Reading mutations in a minibinder against a DUF538 family protein

The target is a DUF538 family protein from land plants: MAEKEGAIVKKGHEEGLKMAVSLLEEFGLPMGLLPLADVIEVGFVKNTGYMWIQQNKKIEHKFKMISKMVSYDTEINGYIDKKRIKKLKGVKAKELMLWPPVNEMTVDDPPTGKIQFKSLAGITKTFPVEAFAAGQ

The starting design is a 64-residue minibinder: SPELRRFLLIKLRAAFAAIRAYRQIIRDFPGNEEIREEARELIRQTRRSMVEAIREYEEEEAAQ

Co-folded model of the target and the binder:
């Protein structure tokens, strides 16, 4: 796939998870934003910011501080840059008994302590960044 | 540009699907005004987002 050309690829759970968390930290995103389970592979293309994550099973994770359920498919991909993941696929956030797909996640810059989730349909939800800290 | 138009259509399809689903929630919960009003607000937000997306697309096409 042309989007994956020139990628750094890490295979296996330990190396894959470490890389995914390192990318979140490098780009100023909360390190618990992607609570991945059994990771198969993570790839990152430095020139474009394209990234992908393959994991063994779909997971649903509850972020306790905000009482929000977010689902993470077996493949997640998007474009990561400073404080933002855009054109995101494989992530859905539960809203009023539905699971709208999340298209973008953005930490406010300048900082306000908030992160924004924007659905593909255009609905924006704002949360405290702390809700997505590591271990949440 | 064909890429810009395709992405607009994807967003509009997602928006129409969302509105249809929220309208069904309104019909499914006739005795729960809190849920019904929340669904109506989400429909309004989705419609505003559609209008904004169309305007942004038109502005980008005119600038090219």
């Amino acid at each position: 796939m042309a989007e994956k050309e020139g990628a750094i690829v890490k295979k296996g759970h330990e190396e894959g998870l470490k890389m995914a968390v390192s990318l979140l930290e490098e780009f100023g995103l909360p390190m618990g934003l992607l609570p991945l389970a059994d990771v198969i592979e993570v790839g990152f293309v430095k020139n474009t910011g394209y990234m992908w994550i393959q994991q063994n099973k779909k997971i649903e994770h509850k972020f306790k501080m905000i009482s929000k359920m977010v689902s993470y498919d077996t493949e997640i991909n998007g474009y990561i840059d400073k404080k933002r993941i855009k054109k995101l696929k494989g992530v859905k956030a539960k809203e009023l008994m539905l699971w709208p797909p999340v298209n973008e996640m953005t930490v406010d810059d300048p900082p306000t302590g908030k992160i924004q989730f924007k659905s593909l349909a255009g609905i924006t939800k704002t949360f405290p960044v702390e809700a997505f800290a590591a271990g949440q | 540009s064909p890429e810009l138009r395709r992405f607009l259509l994807i967003k509009l399809r997602a928006a129409f699907a969302a509105i249809r689903a929220y309208r069904q929630i309104i019909r499914d919960f006739p005795g729960n005004e809190e849920i019904r009003e929340e669904a109506r607000e989400l429909i309004r937000q989705t419609r505003r987002s559609m209008v904004e997306a169309i305007r942004e697309y038109e502005e980008e096409e005119a600038a090219q």

Nothing here is measured in a lab: the structures and the outcomes are all computed predictions.

Is a candidate with phenylalanine in place of the binder's Tyr22, valine in place of Glu38 and glycine in place of Ser49 affinity-enhancing, affinity-reducing or neutral? Strongly affinity-reducing, by prediction. In the starting design, Tyr22 on the first helix rests against the target's Leu96 and Leu98. On the second helix, Glu38 meets target Leu96, and Ser49 hydrogen-bonds to the backbone of target Gly122. The candidate cannot be placed reliably, so no single mutation takes the blame, and the starting design remains the current lead.

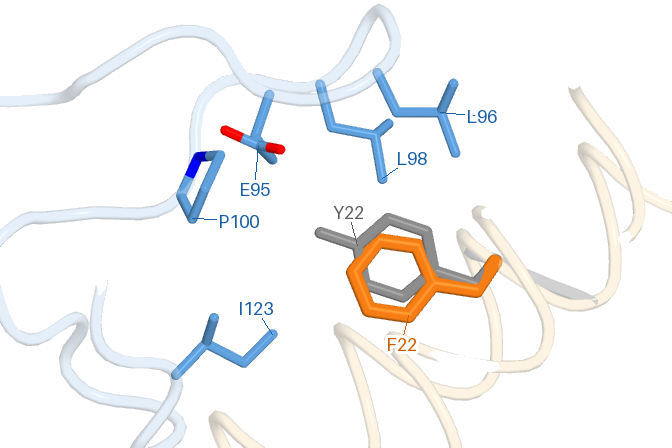
Phenylalanine (orange) in place of Tyr22 (gray), overlaid on the earlier pose, with target Glu95, Leu96 and Leu98 in blue. The close-ups each come from a single predicted structure, whose polar contacts are dashed; a bond that most other predictions lack is treated as absent in the text.

Would tryptophan's smaller cousin tyrosine, in place of Lys11, give you a better binder? No, a far worse one is predicted. Lys11, on the first helix, only grazes the target's Leu120, yet the candidate has no dependable bound arrangement. So light a contact does not explain the loss.

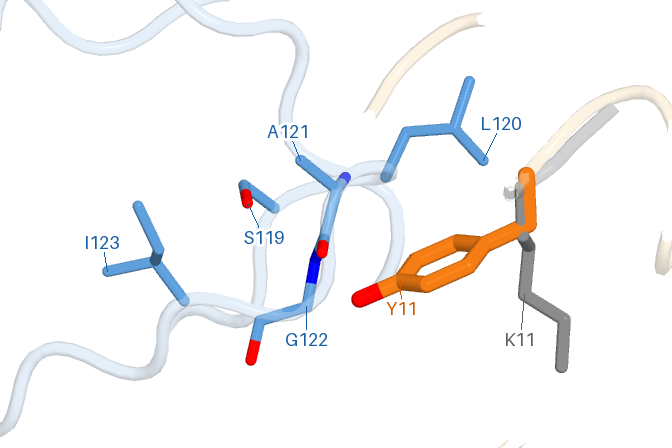
Tyrosine in place of Lys11, overlaid on the earlier pose beside target Leu120 and Ala121.

Does binding improve or worsen with phenylalanine in place of Lys11, tyrosine in place of Ala14 and leucine in place of Ala21? Predicted binding worsens greatly. Ala14 sits against the target's Leu120 and Ala121, and Ala21 against its Leu98. Larger side chains may not fit there, but the candidate has no trustworthy pose, and losing Lys11 could be enough by itself.

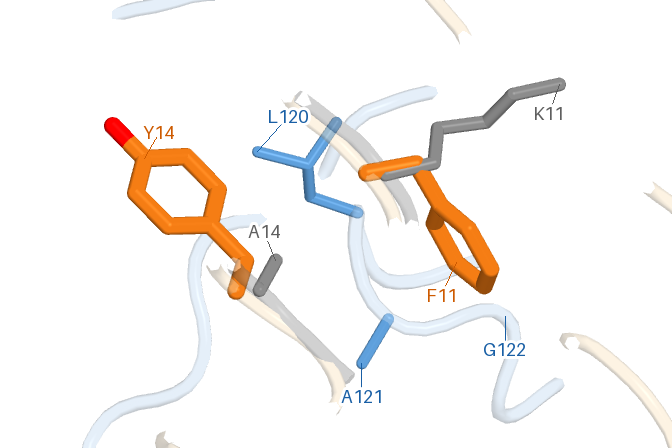
Phenylalanine in place of Lys11 and tyrosine in place of Ala14, overlaid on the earlier pose near target Leu120, Ala121 and Gly122.

Where does isoleucine in place of Gln45 stand relative to the current lead? About level in predicted binding. On the second helix, isoleucine turns a glancing touch with the target's Ile123 into nonpolar packing, and the binder's Tyr22 gains a hydrogen bond to the backbone of target Glu95. The added contacts bring no clear advantage, so Gln45 stays.

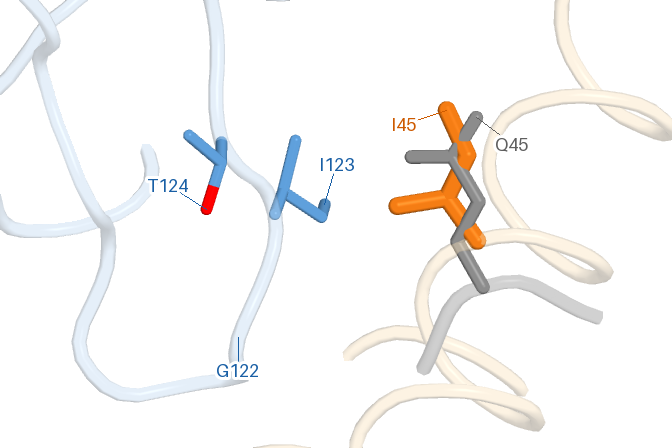
Isoleucine in place of Gln45, with target Gly122, Ile123 and Thr124.

How would you categorise leucine in place of Tyr22, glycine in place of Ile25 and valine in place of Thr46? As roughly neutral for computed affinity. Leucine keeps the target's Leu98 but loses its Leu96, and glycine gives up packing against target Met97 and Leu98. Meanwhile valine settles against target Ile123, and the binder's Gln45 hydrogen-bonds to the backbone of target Thr124. Gains may offset losses, and none of these mutations is kept.

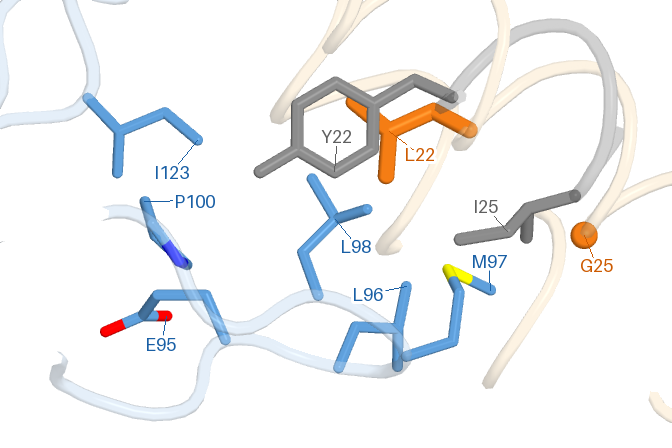
Leucine in place of Tyr22 and glycine in place of Ile25, with target Leu96, Met97 and Leu98.

Would ordering isoleucine in place of Lys11 get you a better binder? No, it is expected to be much worse. The light touch on target Leu120 gives way to no reliable pose at all. Every candidate that replaces this lysine with a more hydrophobic residue has fared badly, suggesting that its charge or flexibility matters.

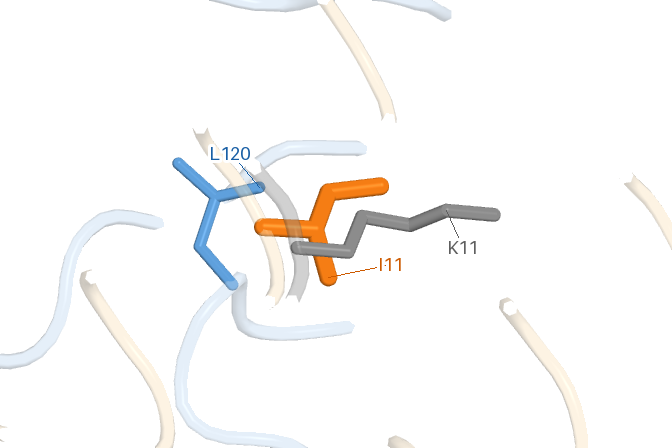
Isoleucine in place of Lys11, beside target Leu120.

Can you tell whether glycine in place of Phe7 improves or worsens binding? Neither; the prediction looks neutral. This first-helix ring only brushes the target's Asn103 and Leu120, and glycine makes no lasting contact. The ring seems to contribute little at this stage, though the current lead retains it.

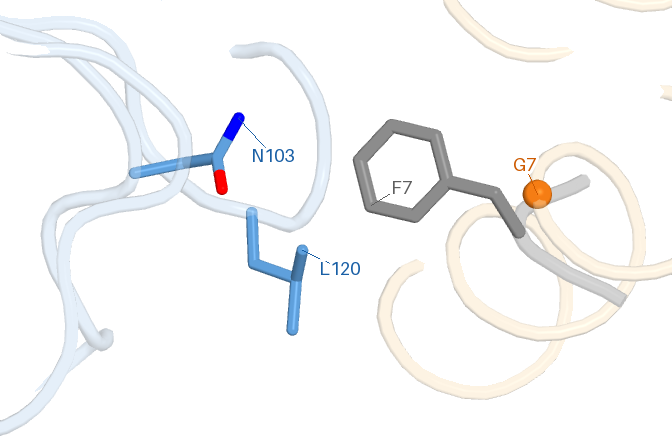
Glycine in place of Phe7, with target Asn103 and Leu120.

Where does a candidate stand with alanine in place of Ile10, arginine in place of Ile19 and valine in place of Ile25? Ahead in predicted binding, so it becomes the current lead with all three first-helix mutations. Alanine largely withdraws from target Leu120, position 19 has no steady target contact before or after, and valine still meets target Met97 and Leu98. Elsewhere, the binder's Lys11 now lies against target Leu120, while its Tyr22 and Gln45 hydrogen-bond to the target backbone at Glu95 and Thr124, respectively. The helices may sit more favorably, but no one mutation can be credited.

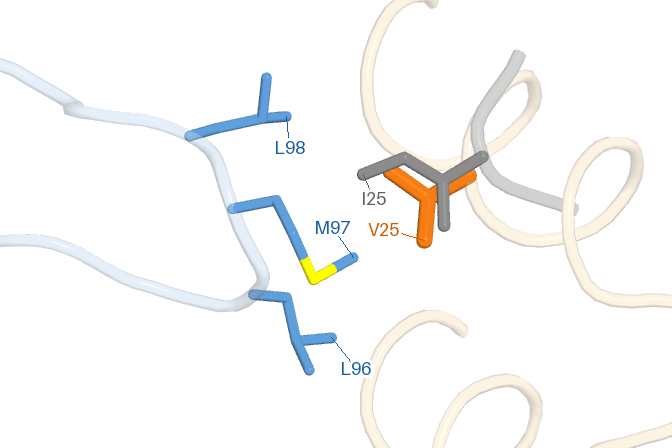
Valine in place of Ile25, with target Leu96, Met97 and Leu98.

Is restoring isoleucine in place of Val25 affinity-enhancing, affinity-reducing or neutral? About neutral, as modelled. Isoleucine meets the target's Leu96 and Leu98, where valine meets its Met97 and Leu98. Either branched side chain appears to suit this greasy loop, so valine alone is unlikely to explain the preceding gain. Val25 stays.

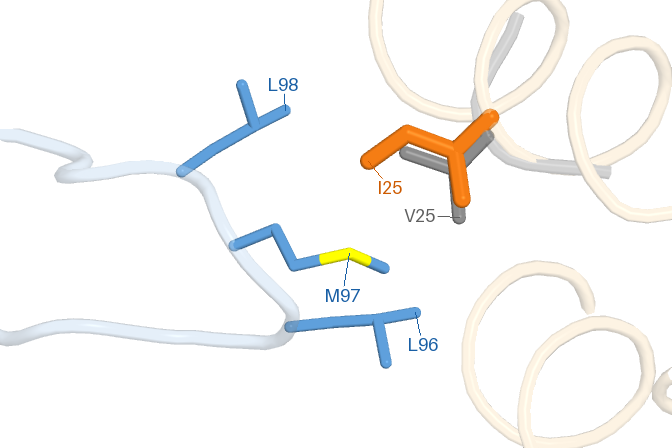
Isoleucine in place of Val25, with target Leu96, Met97 and Leu98.

Would you get a better binder with valine in place of Phe7, valine in place of Phe29 and phenylalanine in place of Glu38? No, the prediction is far worse. Position 7 loses the packing it now has against target Leu120, and position 29, in the binder's loop, nearly lets go of target Met97. Phenylalanine at 38 keeps target Leu96 and removes a negative charge near target Glu95, but any relief from repulsion seems outweighed. The three effects cannot be separated.

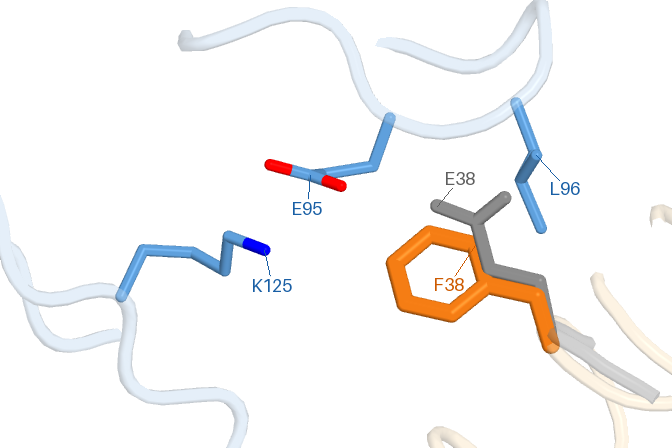
Phenylalanine in place of Glu38, with target Glu95, Leu96 and Lys125.

Does tyrosine in place of Thr46 improve or worsen binding? It worsens predicted binding. Both side chains reach the target's Ala121 and Ile123 from the second helix. With tyrosine, however, the binder's Leu42 leaves target Ile123 and its Gln45 loses the hydrogen bond to target Thr124. The large ring may displace its neighbours, despite new contacts elsewhere.

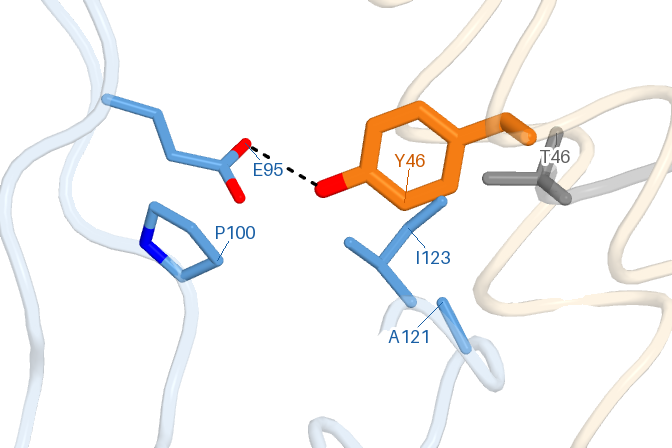
Tyrosine in place of Thr46, with target Ala121 and Ile123.

How does methionine in place of Thr46 compare with the current lead? It falls far behind in computed binding. Threonine's fit against target Ala121 and Ile123 is replaced by no convincing pose. Since valine was tolerated in combination and tyrosine does poorly, this position probably prefers a short, branched side chain.

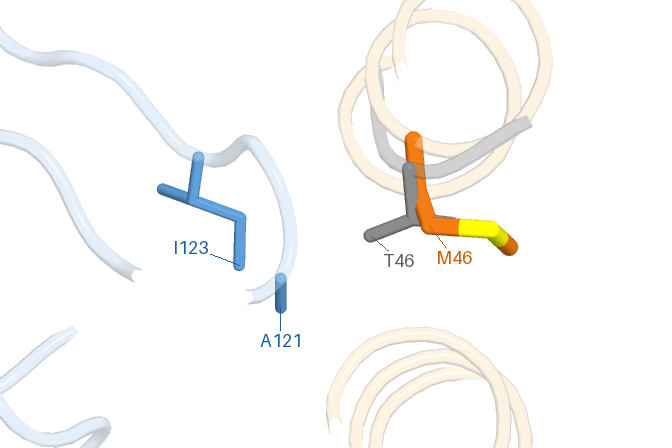
Methionine in place of Thr46, overlaid on the earlier pose beside target Ala121 and Ile123.

Which category fits methionine in place of Tyr22: enhancing, reducing or neutral? Sharply reducing, for predicted affinity. Tyrosine nestles among the target's Glu95, Leu96, Leu98 and Ile123 and hydrogen-bonds to the Glu95 backbone. Methionine keeps only the two leucines, which suggests that a flexible nonpolar chain supplies just part of what this site rewards.

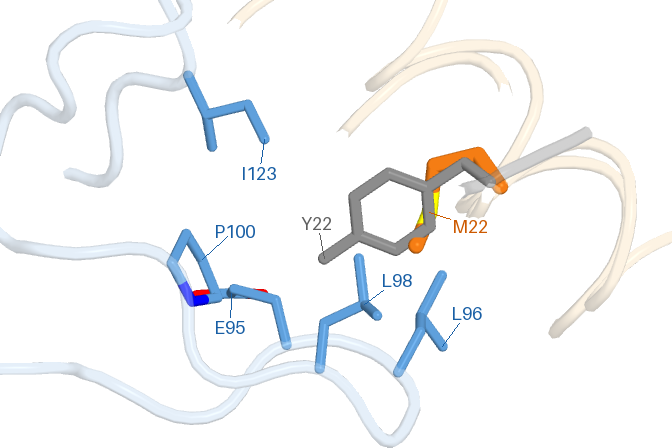
Methionine in place of Tyr22, with target Glu95, Leu96, Leu98 and Ile123.

Would glycine in place of Ala21 give you a better binder than you have now? Yes, a better one is predicted, and the mutation joins the current lead. Both residues only skim the target's Leu98, but the binder's Val25 gains packing against target Leu96. Glycine usually costs a helix some stability; here, removing a methyl group may let the first helix settle closer.

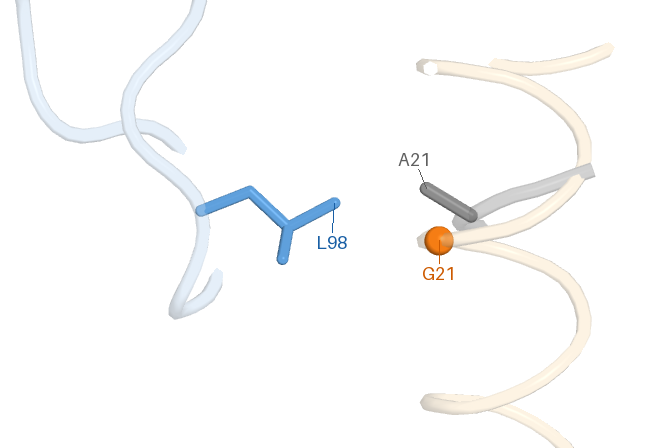
Glycine in place of Ala21, beside target Leu98.

Does phenylalanine in place of Tyr22 help or hurt binding? It hurts, according to the prediction. The ring touches the same target residues, but without the hydroxyl it cannot hydrogen-bond to the backbone of target Glu95. The binder's Val25 and Ile35 also lose target Leu96, so that bond may help align the target's loop.

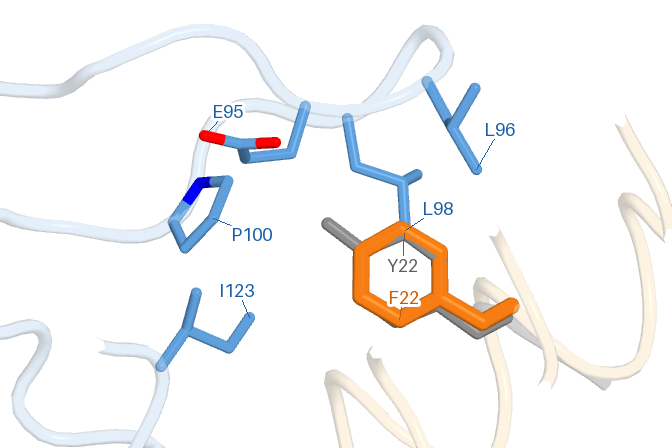
Phenylalanine in place of Tyr22, with target Glu95, Leu96, Leu98 and Ile123.

Where does lysine in place of Ser49 stand against the current lead? Behind it in modelled binding. Serine by now rests against target Gly122 without its initial hydrogen bond, and lysine reaches both that residue and target Ala121. Despite the wider contact, a long, charged chain may be awkward beside these small, uncharged residues.

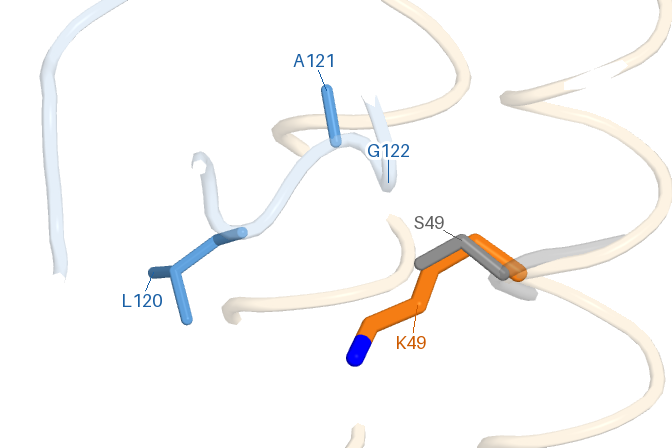
Lysine in place of Ser49, with target Leu120, Ala121 and Gly122.

How would you categorise glycine in place of Ser49? As affinity-enhancing in the prediction, so it is carried into the current lead. Glycine has less contact with target Gly122 than serine does, but the binder's Phe7, Ala15 and Gln45 gain packing against the target's Lys87, Ala121 and Ile123, respectively. Removing the side chain plausibly lets both helices approach. The first candidate also carried this mutation, a reminder that a combination says little about each member.

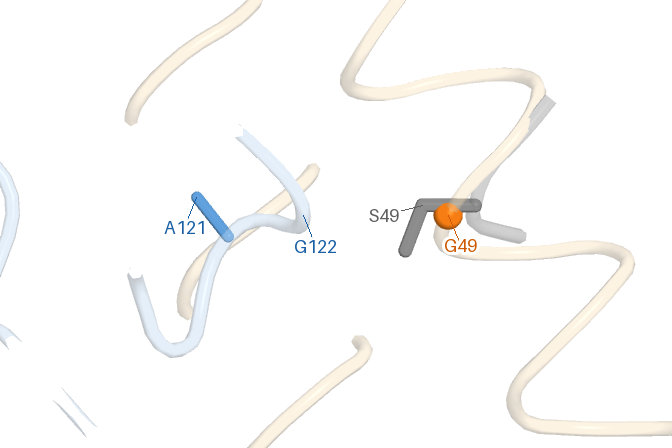
Glycine in place of Ser49, with target Ala121 and Gly122.

With Gly49 present, would phenylalanine in place of Tyr22 give you a better binder? No, a far worse one is expected. The ring again keeps its packing but loses the hydrogen bond to target Glu95, and the binder's Val25 and Ile35 again part from target Leu96. Seeing this in two backgrounds strengthens the inference that the hydroxyl matters.

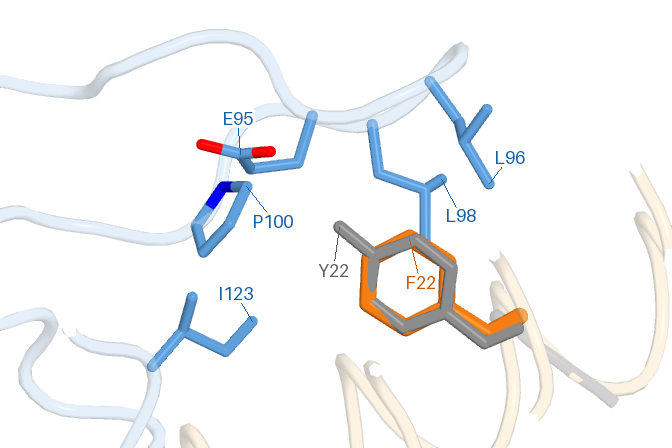
Phenylalanine in place of Tyr22, among target Glu95, Leu96, Leu98 and Ile123.

The best design in the series is predicted to bind far better than the start, with a confidently modelled interface. It has alanine in place of Ile10, arginine in place of Ile19, glycine in place of Ala21, valine in place of Ile25 and glycine in place of Ser49.

Its sequence is: SPELRRFLLAKLRAAFAARRGYRQVIRDFPGNEEIREEARELIRQTRRGMVEAIREYEEEEAAQ

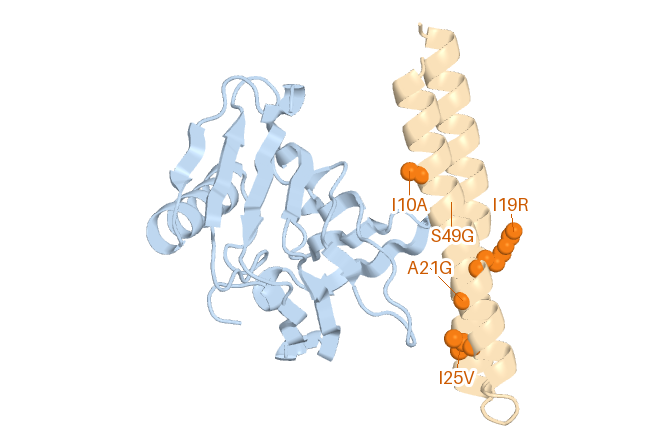
The final complex, with the target pale blue, the binder pale orange and side chains that differ from the start as orange spheres.

What does this target want from a binder? The predictions favor nonpolar cover for its loop from Leu96 to Leu98, supplied by the binder's Tyr22, Val25, Phe29, Ile35 and Leu42, with isoleucine equally acceptable at 25. Tyrosine is preferred at 22, where it both packs and hydrogen-bonds to the target backbone at Glu95; leucine is tolerated in one combination, tried against a design lacking that bond.

Along the target's stretch from Leu120 to Thr124, the predictions favor a binder with lysine at 11, alanines at 14 and 15, glutamine at 45 for a backbone hydrogen bond, and compact threonine at 46, while Phe7 reaches target Lys87. Glycine does best among the residues tried at 21 and 49, apparently by making room. The predictions argue against hydrophobic replacements for Lys11, long or bulky side chains at 46 and 49, and removing the hydroxyl of Tyr22.